The target was a TerB family tellurite resistance protein from Sphingobacteriaceae, with the sequence: MLKRDSLTAQMQQLSHTLAKVKRLIIEDHEPKALEEVIYTLEHYYGTSQKALVAISTDVFMDQIREQAYKAEELNMLAAFLDELAGLNDDEETRKNLWAKVIALYDFIEEEFQTLSFDHIARRNILVRALGME

The starting binder was a nanobody (VHH), with the sequence: ELQLVESGGGLVQAGGSLTVSCAASGFTSSNPKLGWSRQAPGKERELVAGILGNGDTLYADTVKGRFTISRDNAKNTLYLQMNSLKPEDTAMYYCARFRLRGNIELYEILYWGQGTQVTVSG

The predicted pose of the binder on its target:
Amino acid sequence: MLKRDSLTAQMQQLSHTLAKVKRLIIEDHEPKALEEVIYTLEHYYGTSQKALVAISTDVFMDQIREQAYKAEELNMLAAFLDELAGLNDDEETRKNLWAKVIALYDFIEEEFQTLSFDHIARRNILVRALGME
Amino acid sequence: ELQLVESGGGLVQAGGSLTVSCAASGFTSSNPKLGWSRQAPGKERELVAGILGNGDTLYADTVKGRFTISRDNAKNTLYLQMNSLKPEDTAMYYCARFRLRGNIELYEILYWGQGTQVTVSG
Repeated sequence: MLKRDSLTAQMQQLSHTLAKVKRLIIEDHEPKALEEVIYTLEHYYGTSQKALVAISTDVFMDQIREQAYKAEELNMLAAFLDELAGLNDDEETRKNLWAKVIALYDFIEEEFQTLSFDHIARRNILVRALGME
Repeated sequence: ELQLVESGGGLVQAGGSLTVSCAASGFTSSNPKLGWSRQAPGKERELVAGILGNGDTLYADTVKGRFTISRDNAKNTLYLQMNSLKPEDTAMYYCARFRLRGNIELYEILYWGQGTQVTVSG
């Protein structure tokens, strides 16, 4: 049973939305997928694509450290940023967002000492794709 | 009712040129990310060229400088102009809907057509 006000219910809603975004992309409904990502970033995380790309990864991570998010909230944020990057045609925007995904995964590992094989694998793939070390 | 229909394949001599075409329809996006993948016998499939919604183009190193991707939105047609063809370019060429997962070598093919055969002799 889902409860609207609990963290568990919020994470289940975000997981449902992420699955919807991925399905919309596969079904060639990218504008709707983008709407879902933008709505989530604005209403759950209080940010936007414009705000994200306007700041460096270091400034972004300073903001993240101040918000006291739980690990699952940061995992979902990283997943939504990853989808947002893939939906963008602009190379500099994609690189900006994917650098933030890498930083989030590094922070989750360091701060929460949580082992996630999927996140480690994705982080390493992105590092190679962006030419980072 | 997504459709990707390739045409224009054939036999060409090494050093020659060939253009393959793809009729693309049924997409909800006005400028979907489209590209060309190829698979030669005994080889892994590779995305060799892509064009993004903003018109930016991407090329695999193996074809850069020799292949040119373009799109005619009025005709819903994607083109791949192949110059300086080599026997190693022999492959089935597929028009593809794709998304990037990082760069041209890290991608996901969402849909592809039946393909058109390009054979380079010599």

The site was largely helical and rich in acidic residues. One stretch of the target placed the hydrophobic I25 and I26 beside E27, D28, H29 and E30. Another ran from D82 and E83 through a loop bearing D89 and D90 to R94 and W98, and a further helix supplied the surface from R122 to A129. Residues are numbered sequentially along each chain, without an antibody numbering scheme. All structures and outcomes described here were computed by a predictive model, and real binding may differ.

The first mutant, K33I, changed a CDR1 lysine that formed salt bridges with target E30 and D89. It was predicted to bind far more weakly than the starting design and could not be placed reliably on the target. Isoleucine offers no charge to these carboxylates, so the change probably removed a link between separate acidic parts of the site.

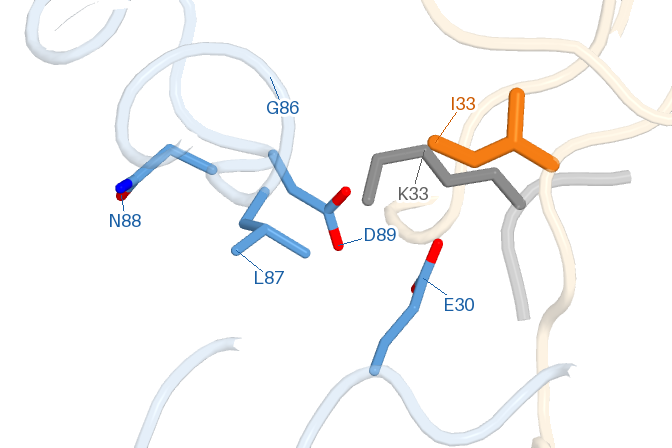
K33I, with the old side chain in gray, the new one in orange, and target E30, G86, L87, N88 and D89 in blue. In every panel, a dashed line is a polar contact in that particular model; some don't hold up in repeat predictions, and the text doesn't count them.

In CDR3, L100F put an aromatic ring in place of a leucine that rested against target R94. The mutant ranked lower than the starting design. Its pose was uncertain, so a poor fit of the larger, flatter side chain was only a possible explanation.

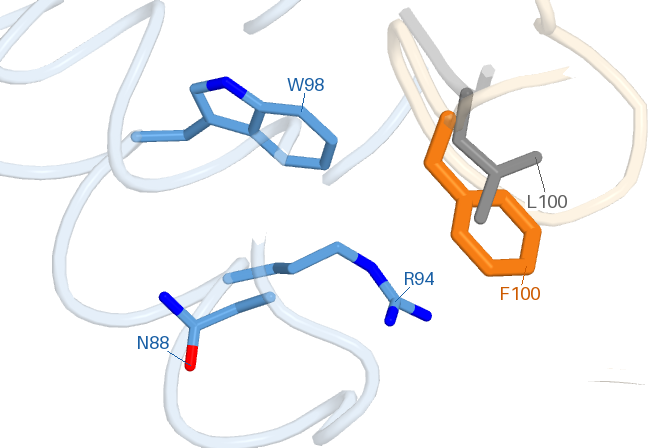
L100F, shown with target N88, R94 and W98.

R97M replaced a CDR3 arginine that formed salt bridges with target D28 and E30. Predicted binding was much weaker, and no dependable complex emerged. Methionine keeps much of the length of arginine but lacks its charge and hydrogen bond donors, which this acidic patch probably required.

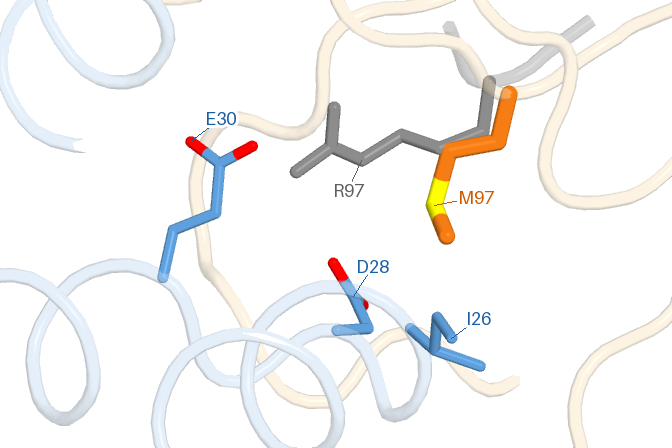
R97M, shown with target I26, D28 and E30.

The next mutant combined K33R, at the lysine paired with target E30 and D89, with L58K, at a CDR2 position that had no consistent contact with the target. It underperformed the starting design in silico. Arginine preserved the positive charge at position 33, but with an unresolved pose and simultaneous changes, the loss could not be assigned to either.

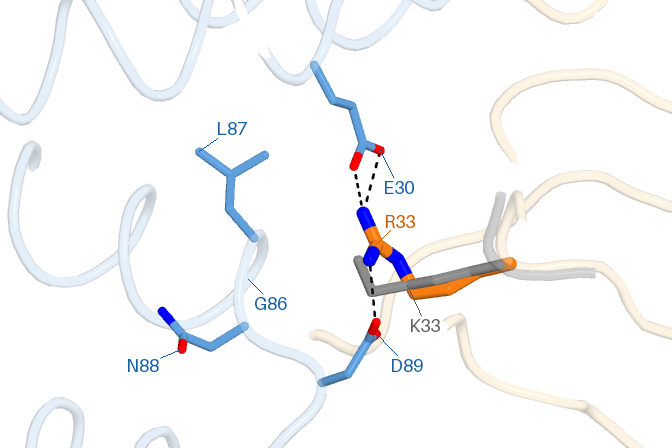
K33R, shown with target E30 and residues G86 to D89.

L52N altered a CDR2 leucine that lay against target D89. This mutant ranked far lower, and its position on the target was unclear. Asparagine is smaller and more polar than leucine and may have covered the target loop less well.

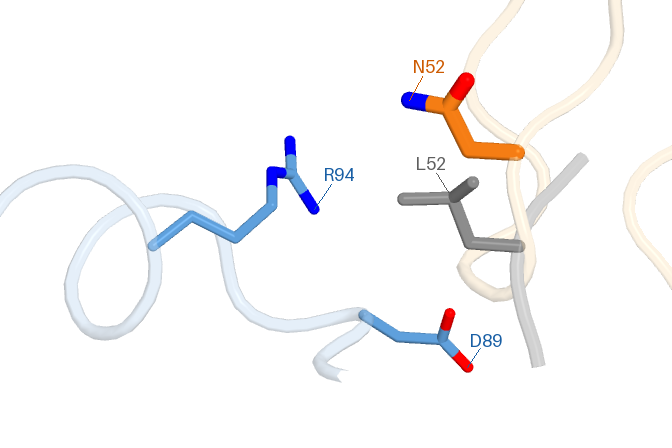
L52N, shown with target D89 and R94.

L110H changed a CDR3 leucine that only grazed target I25. The mutant was predicted to bind much more tightly and became the best design so far, so H110 was carried forward. The histidine packed against both I25 and I26 of the target, suggesting that its ring fitted this hydrophobic patch better. Adjustments elsewhere may also have contributed: binder R99 settled against target I25 and binder R101 gained a salt bridge with target D82, although binder Y111 lost its packing and hydrogen bond with target I26.

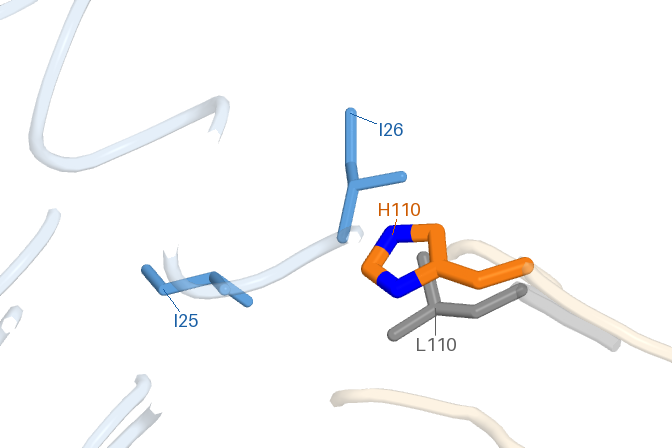
L110H, shown with target I25 and I26.

On this background, E105P replaced a CDR3 glutamate that had no regular partner on the target. Predicted binding was far weaker, with no reliable pose. Direct contacts did not explain the result, but proline restricts the backbone and removes an amide hydrogen, and it may have distorted the loop.

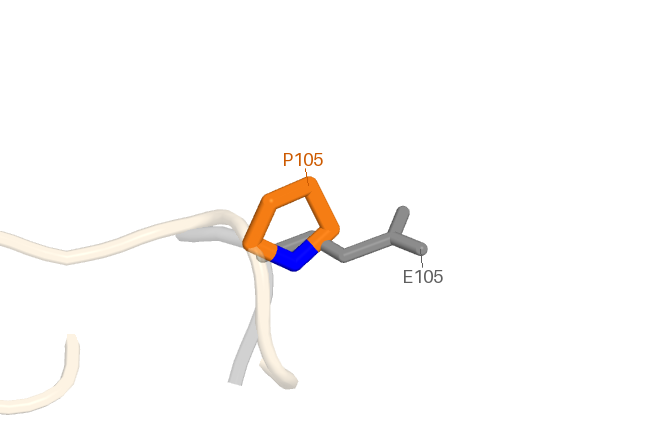
E105P, with no target residue near enough to be drawn.

G102T added a branched side chain to a CDR3 glycine that lightly touched target W98, A129 and L130. It ranked lower than the best design so far. The threonine packed against target A129, but binder R101 lost its salt bridge with target D82 and its packing against target R122, and binder N103 lost a hydrogen bond to the backbone of target A129. The added bulk probably displaced its neighbours in the loop.

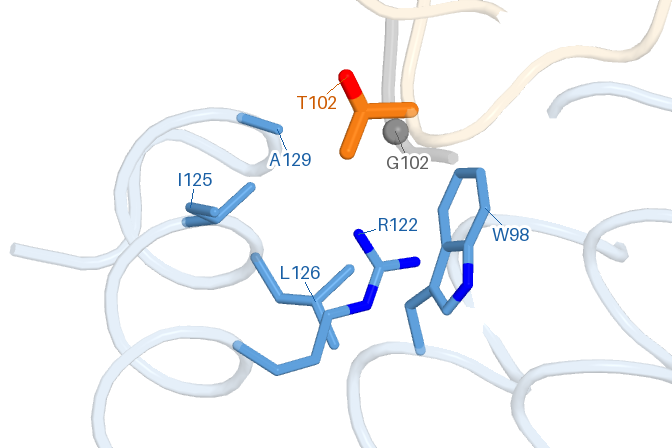
G102T, shown with target W98, R122, I125, L126 and A129.

L100Q changed binder L100, which by now made only glancing contact with target G86, R94 and W98. The mutant underperformed by a wide margin in silico and gave no trustworthy pose. Together with L100F, this suggested a preference for an aliphatic side chain of moderate size, perhaps to shape CDR3, since such light contacts hardly accounted for the loss.

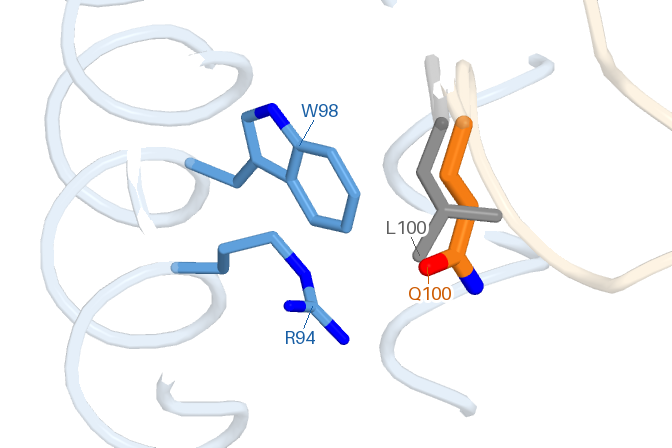
L100Q, shown with target R94 and W98.

T28N and H110Y were introduced together. In CDR1, T28 was hydrogen bonded to target D28, with the backbone of each taking part, while binder H110 lay against target I25 and I26. The mutant was predicted to bind more weakly. Binder N28 kept the backbone interactions, packed against target D28 and formed a hydrogen bond with target H29, and binder Y110 still covered both isoleucines. These contacts gave no clear reason for the decline, and neither change could be singled out.

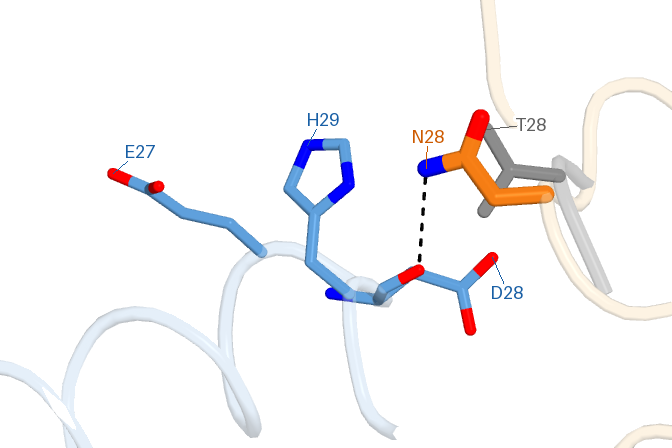
T28N, shown with target E27, D28 and H29.

Another mutant paired K33R with L106F. Binder K33 bridged target E30 and D89, and L106 in CDR3 rested on target I125. The pair outperformed the best design so far in silico, and both changes were retained. Binder R33 kept the salt bridges and added a hydrogen bond to the backbone of target L87, while binder F106 extended across target I125 and R128.

Elsewhere, binder E105 gained a salt bridge with target R128, and the hydrogen bonding of binder N54 to target D89 was rearranged. Binder R97 lost its salt bridge with target D28, and binder N103 its hydrogen bond to target A129. The broader aromatic surface and the additional donors of arginine were both plausible sources of the gain. Neither change was tested alone, however, and K33R had earlier been part of a lower-ranking pair.

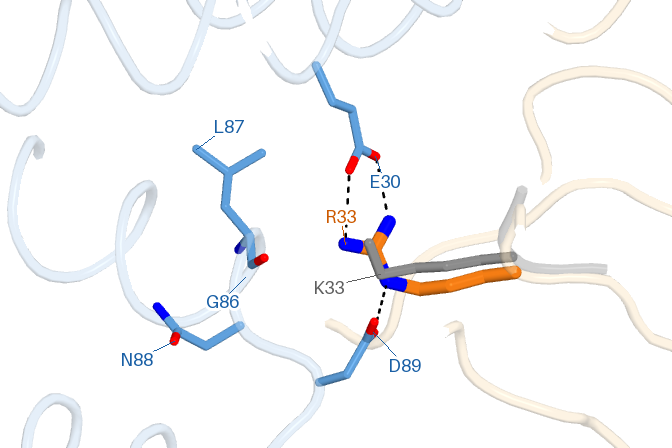
K33R, shown with target E30, G86, L87, N88 and D89.

L52H placed a histidine where the CDR2 leucine still lay against target D89. Predicted binding was essentially unchanged, and the leucine was kept. The histidine preserved that packing and formed a hydrogen bond with target R94, while binder R99 gained contact with target G86. Binder R97 gave up its hydrogen bonds to the backbone of target I25 and I26, and its packing against target D28, in exchange for salt bridges with target D28 and E30. Set beside L52N, this suggested that position 52 tolerated polarity if the side chain was large enough.

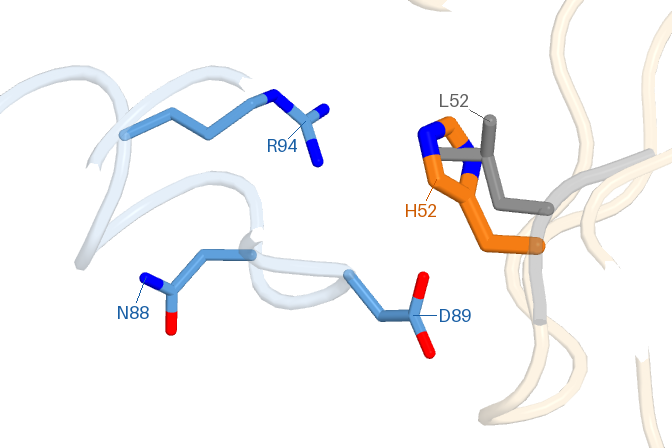
L52H, shown with target N88, D89 and R94.

F27W and R97G were then made together. In CDR1, F27 only brushed target D28, whereas binder R97 packed against that residue and was hydrogen bonded to the backbone of target I25 and I26. The mutant ranked far lower. The tryptophan remained at the margin of target D28, the glycine made no lasting contact, and binder H110 lost its packing against target I25. Removal of the arginine seemed the likelier cause in view of R97M, although a cost from F27W could not be excluded.

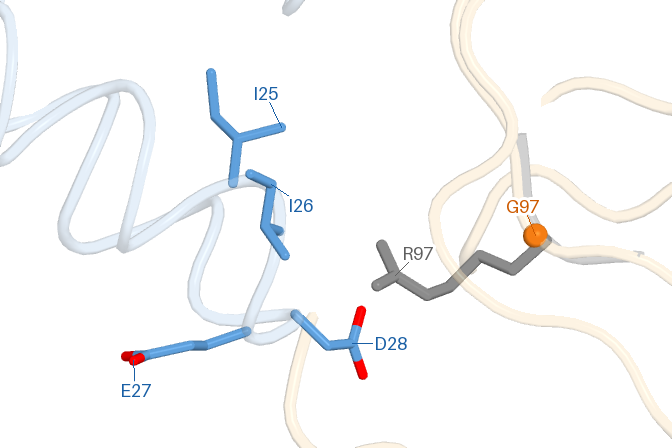
R97G, shown with target I25, I26, E27 and D28.

T28R changed the CDR1 threonine that shared backbone hydrogen bonds with target D28. Predicted binding was stronger, and this mutant became the best design so far. The arginine kept a hydrogen bond from its own backbone to target D28 and reached the backbone of target E27. It also packed against target D28 and H29 and was hydrogen bonded to the latter. A long, positive side chain probably suited this acidic stretch, although no salt bridge appeared.

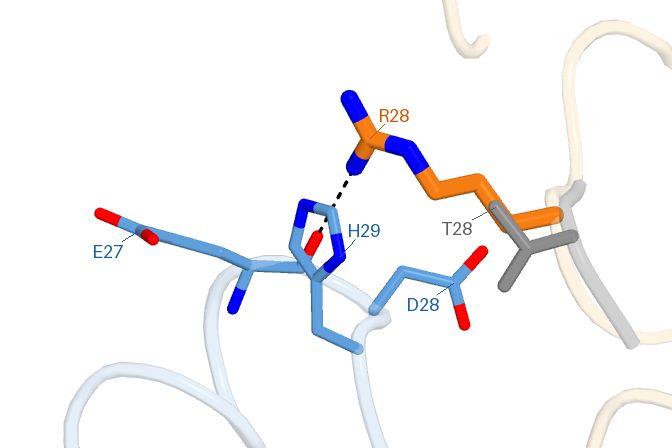
T28R, shown with target E27, D28 and H29.

G53N gave a side chain to the CDR2 glycine whose backbone was hydrogen bonded to target D89. The mutant was predicted to bind much more weakly. Yet the asparagine kept that bond and added hydrogen bonding and packing with the same aspartate, against which binder R33 now packed as well. The contacts therefore did not explain the loss, and the loop may have needed a backbone conformation most accessible to glycine.

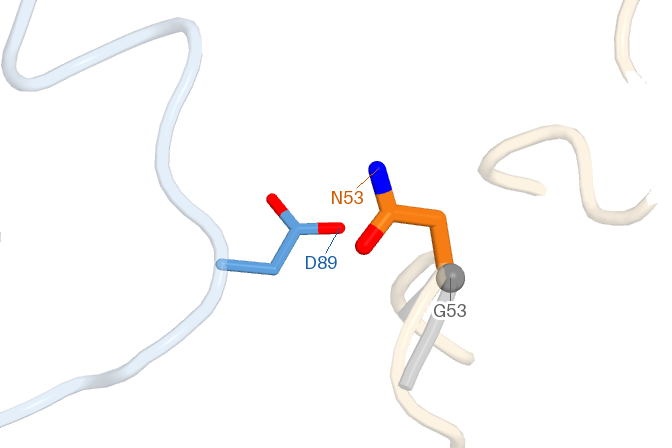
G53N, shown with target D89.

At the adjacent position, N54R replaced an asparagine that lay against target D89 and shared hydrogen bonds with it involving the backbone of each. This mutant underperformed heavily in silico. The arginine packed against target D89 and D90 and formed a salt bridge with D90, but the hydrogen bonds were gone. A new charge pair apparently could not replace that close fit to the target loop.

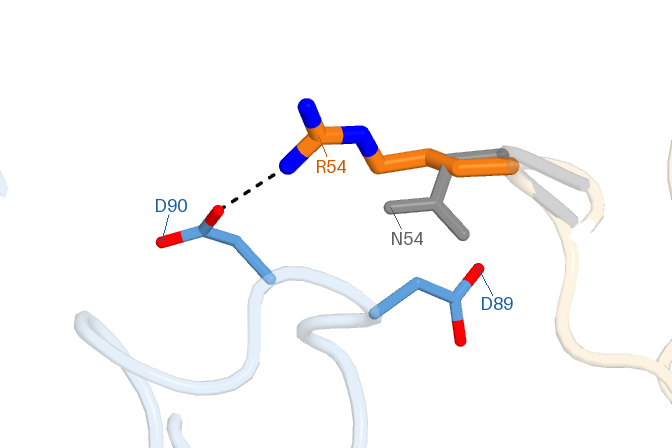
N54R, shown with target D89 and D90.

N54H exchanged the same asparagine, with its packing and hydrogen bonds to target D89, for a histidine. It ranked far below the best design so far. Only the packing survived. Both replacements at position 54 thus lost the same hydrogen bonds, which supported the inference that the compact amide set the local geometry.

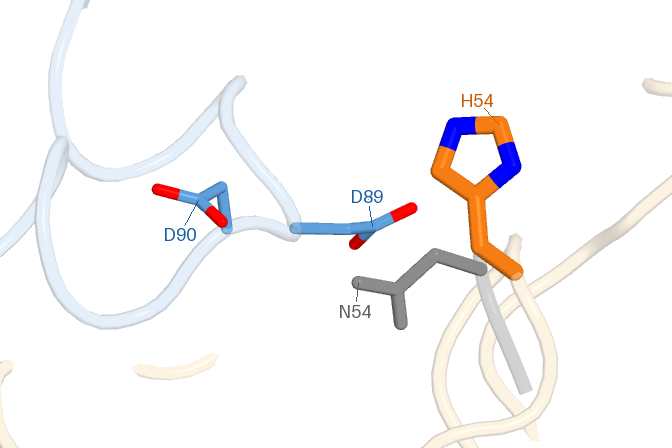
N54H, shown with target D89 and D90.

The best design overall carried T28R, K33R, L106F and L110H. It had a confidently modelled interface and was predicted to bind far more tightly than the starting design. Its sequence was: ELQLVESGGGLVQAGGSLTVSCAASGFRSSNPRLGWSRQAPGKERELVAGILGNGDTLYADTVKGRFTISRDNAKNTLYLQMNSLKPEDTAMYYCARFRLRGNIEFYEIHYWGQGTQVTVSG

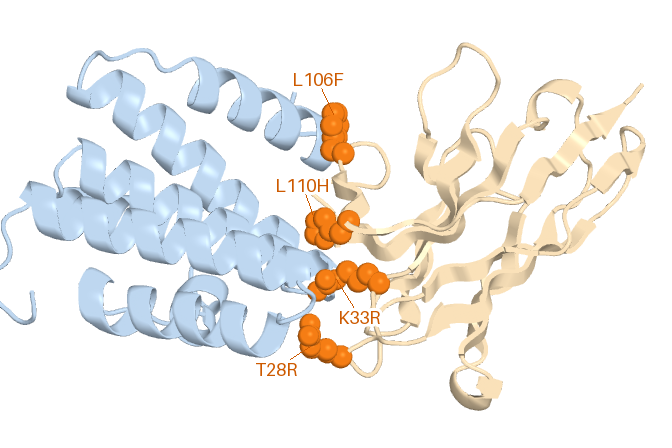
The whole final complex, with the target in pale blue, the binder in pale orange and the side chains that differ from the start as orange spheres.

Taken together, the predictions favored a binder that met the acidic parts of this target with long, basic side chains able to donate hydrogen bonds. Binder R33 spanned target E30 and D89, and binder R28 and R97 engaged the target stretch from I25 to H29. Binder R99 and R101, which were never varied, paired with target E83 and D82, respectively. Rings were favored over the exposed isoleucines: histidine at binder position 110 against target I25 and I26 and, less certainly because it arrived with K33R, phenylalanine at 106 against target I125 and the nearby R128. Around target D89, the preferred CDR2 had leucine or histidine at 52, glycine at 53 and asparagine at 54.

The predictions argued against removing the charge at binder positions 33 or 97, adding side chains at 53 or 102, placing proline at 105 or asparagine at 52, and exchanging L100 for an aromatic or polar residue. They also disfavored larger residues at 54, even one that gained a salt bridge. Added contacts were not sufficient in themselves, and the computed ranking appeared to depend as much on preserving the shape of the binder's loops and their hydrogen bonding to target D89.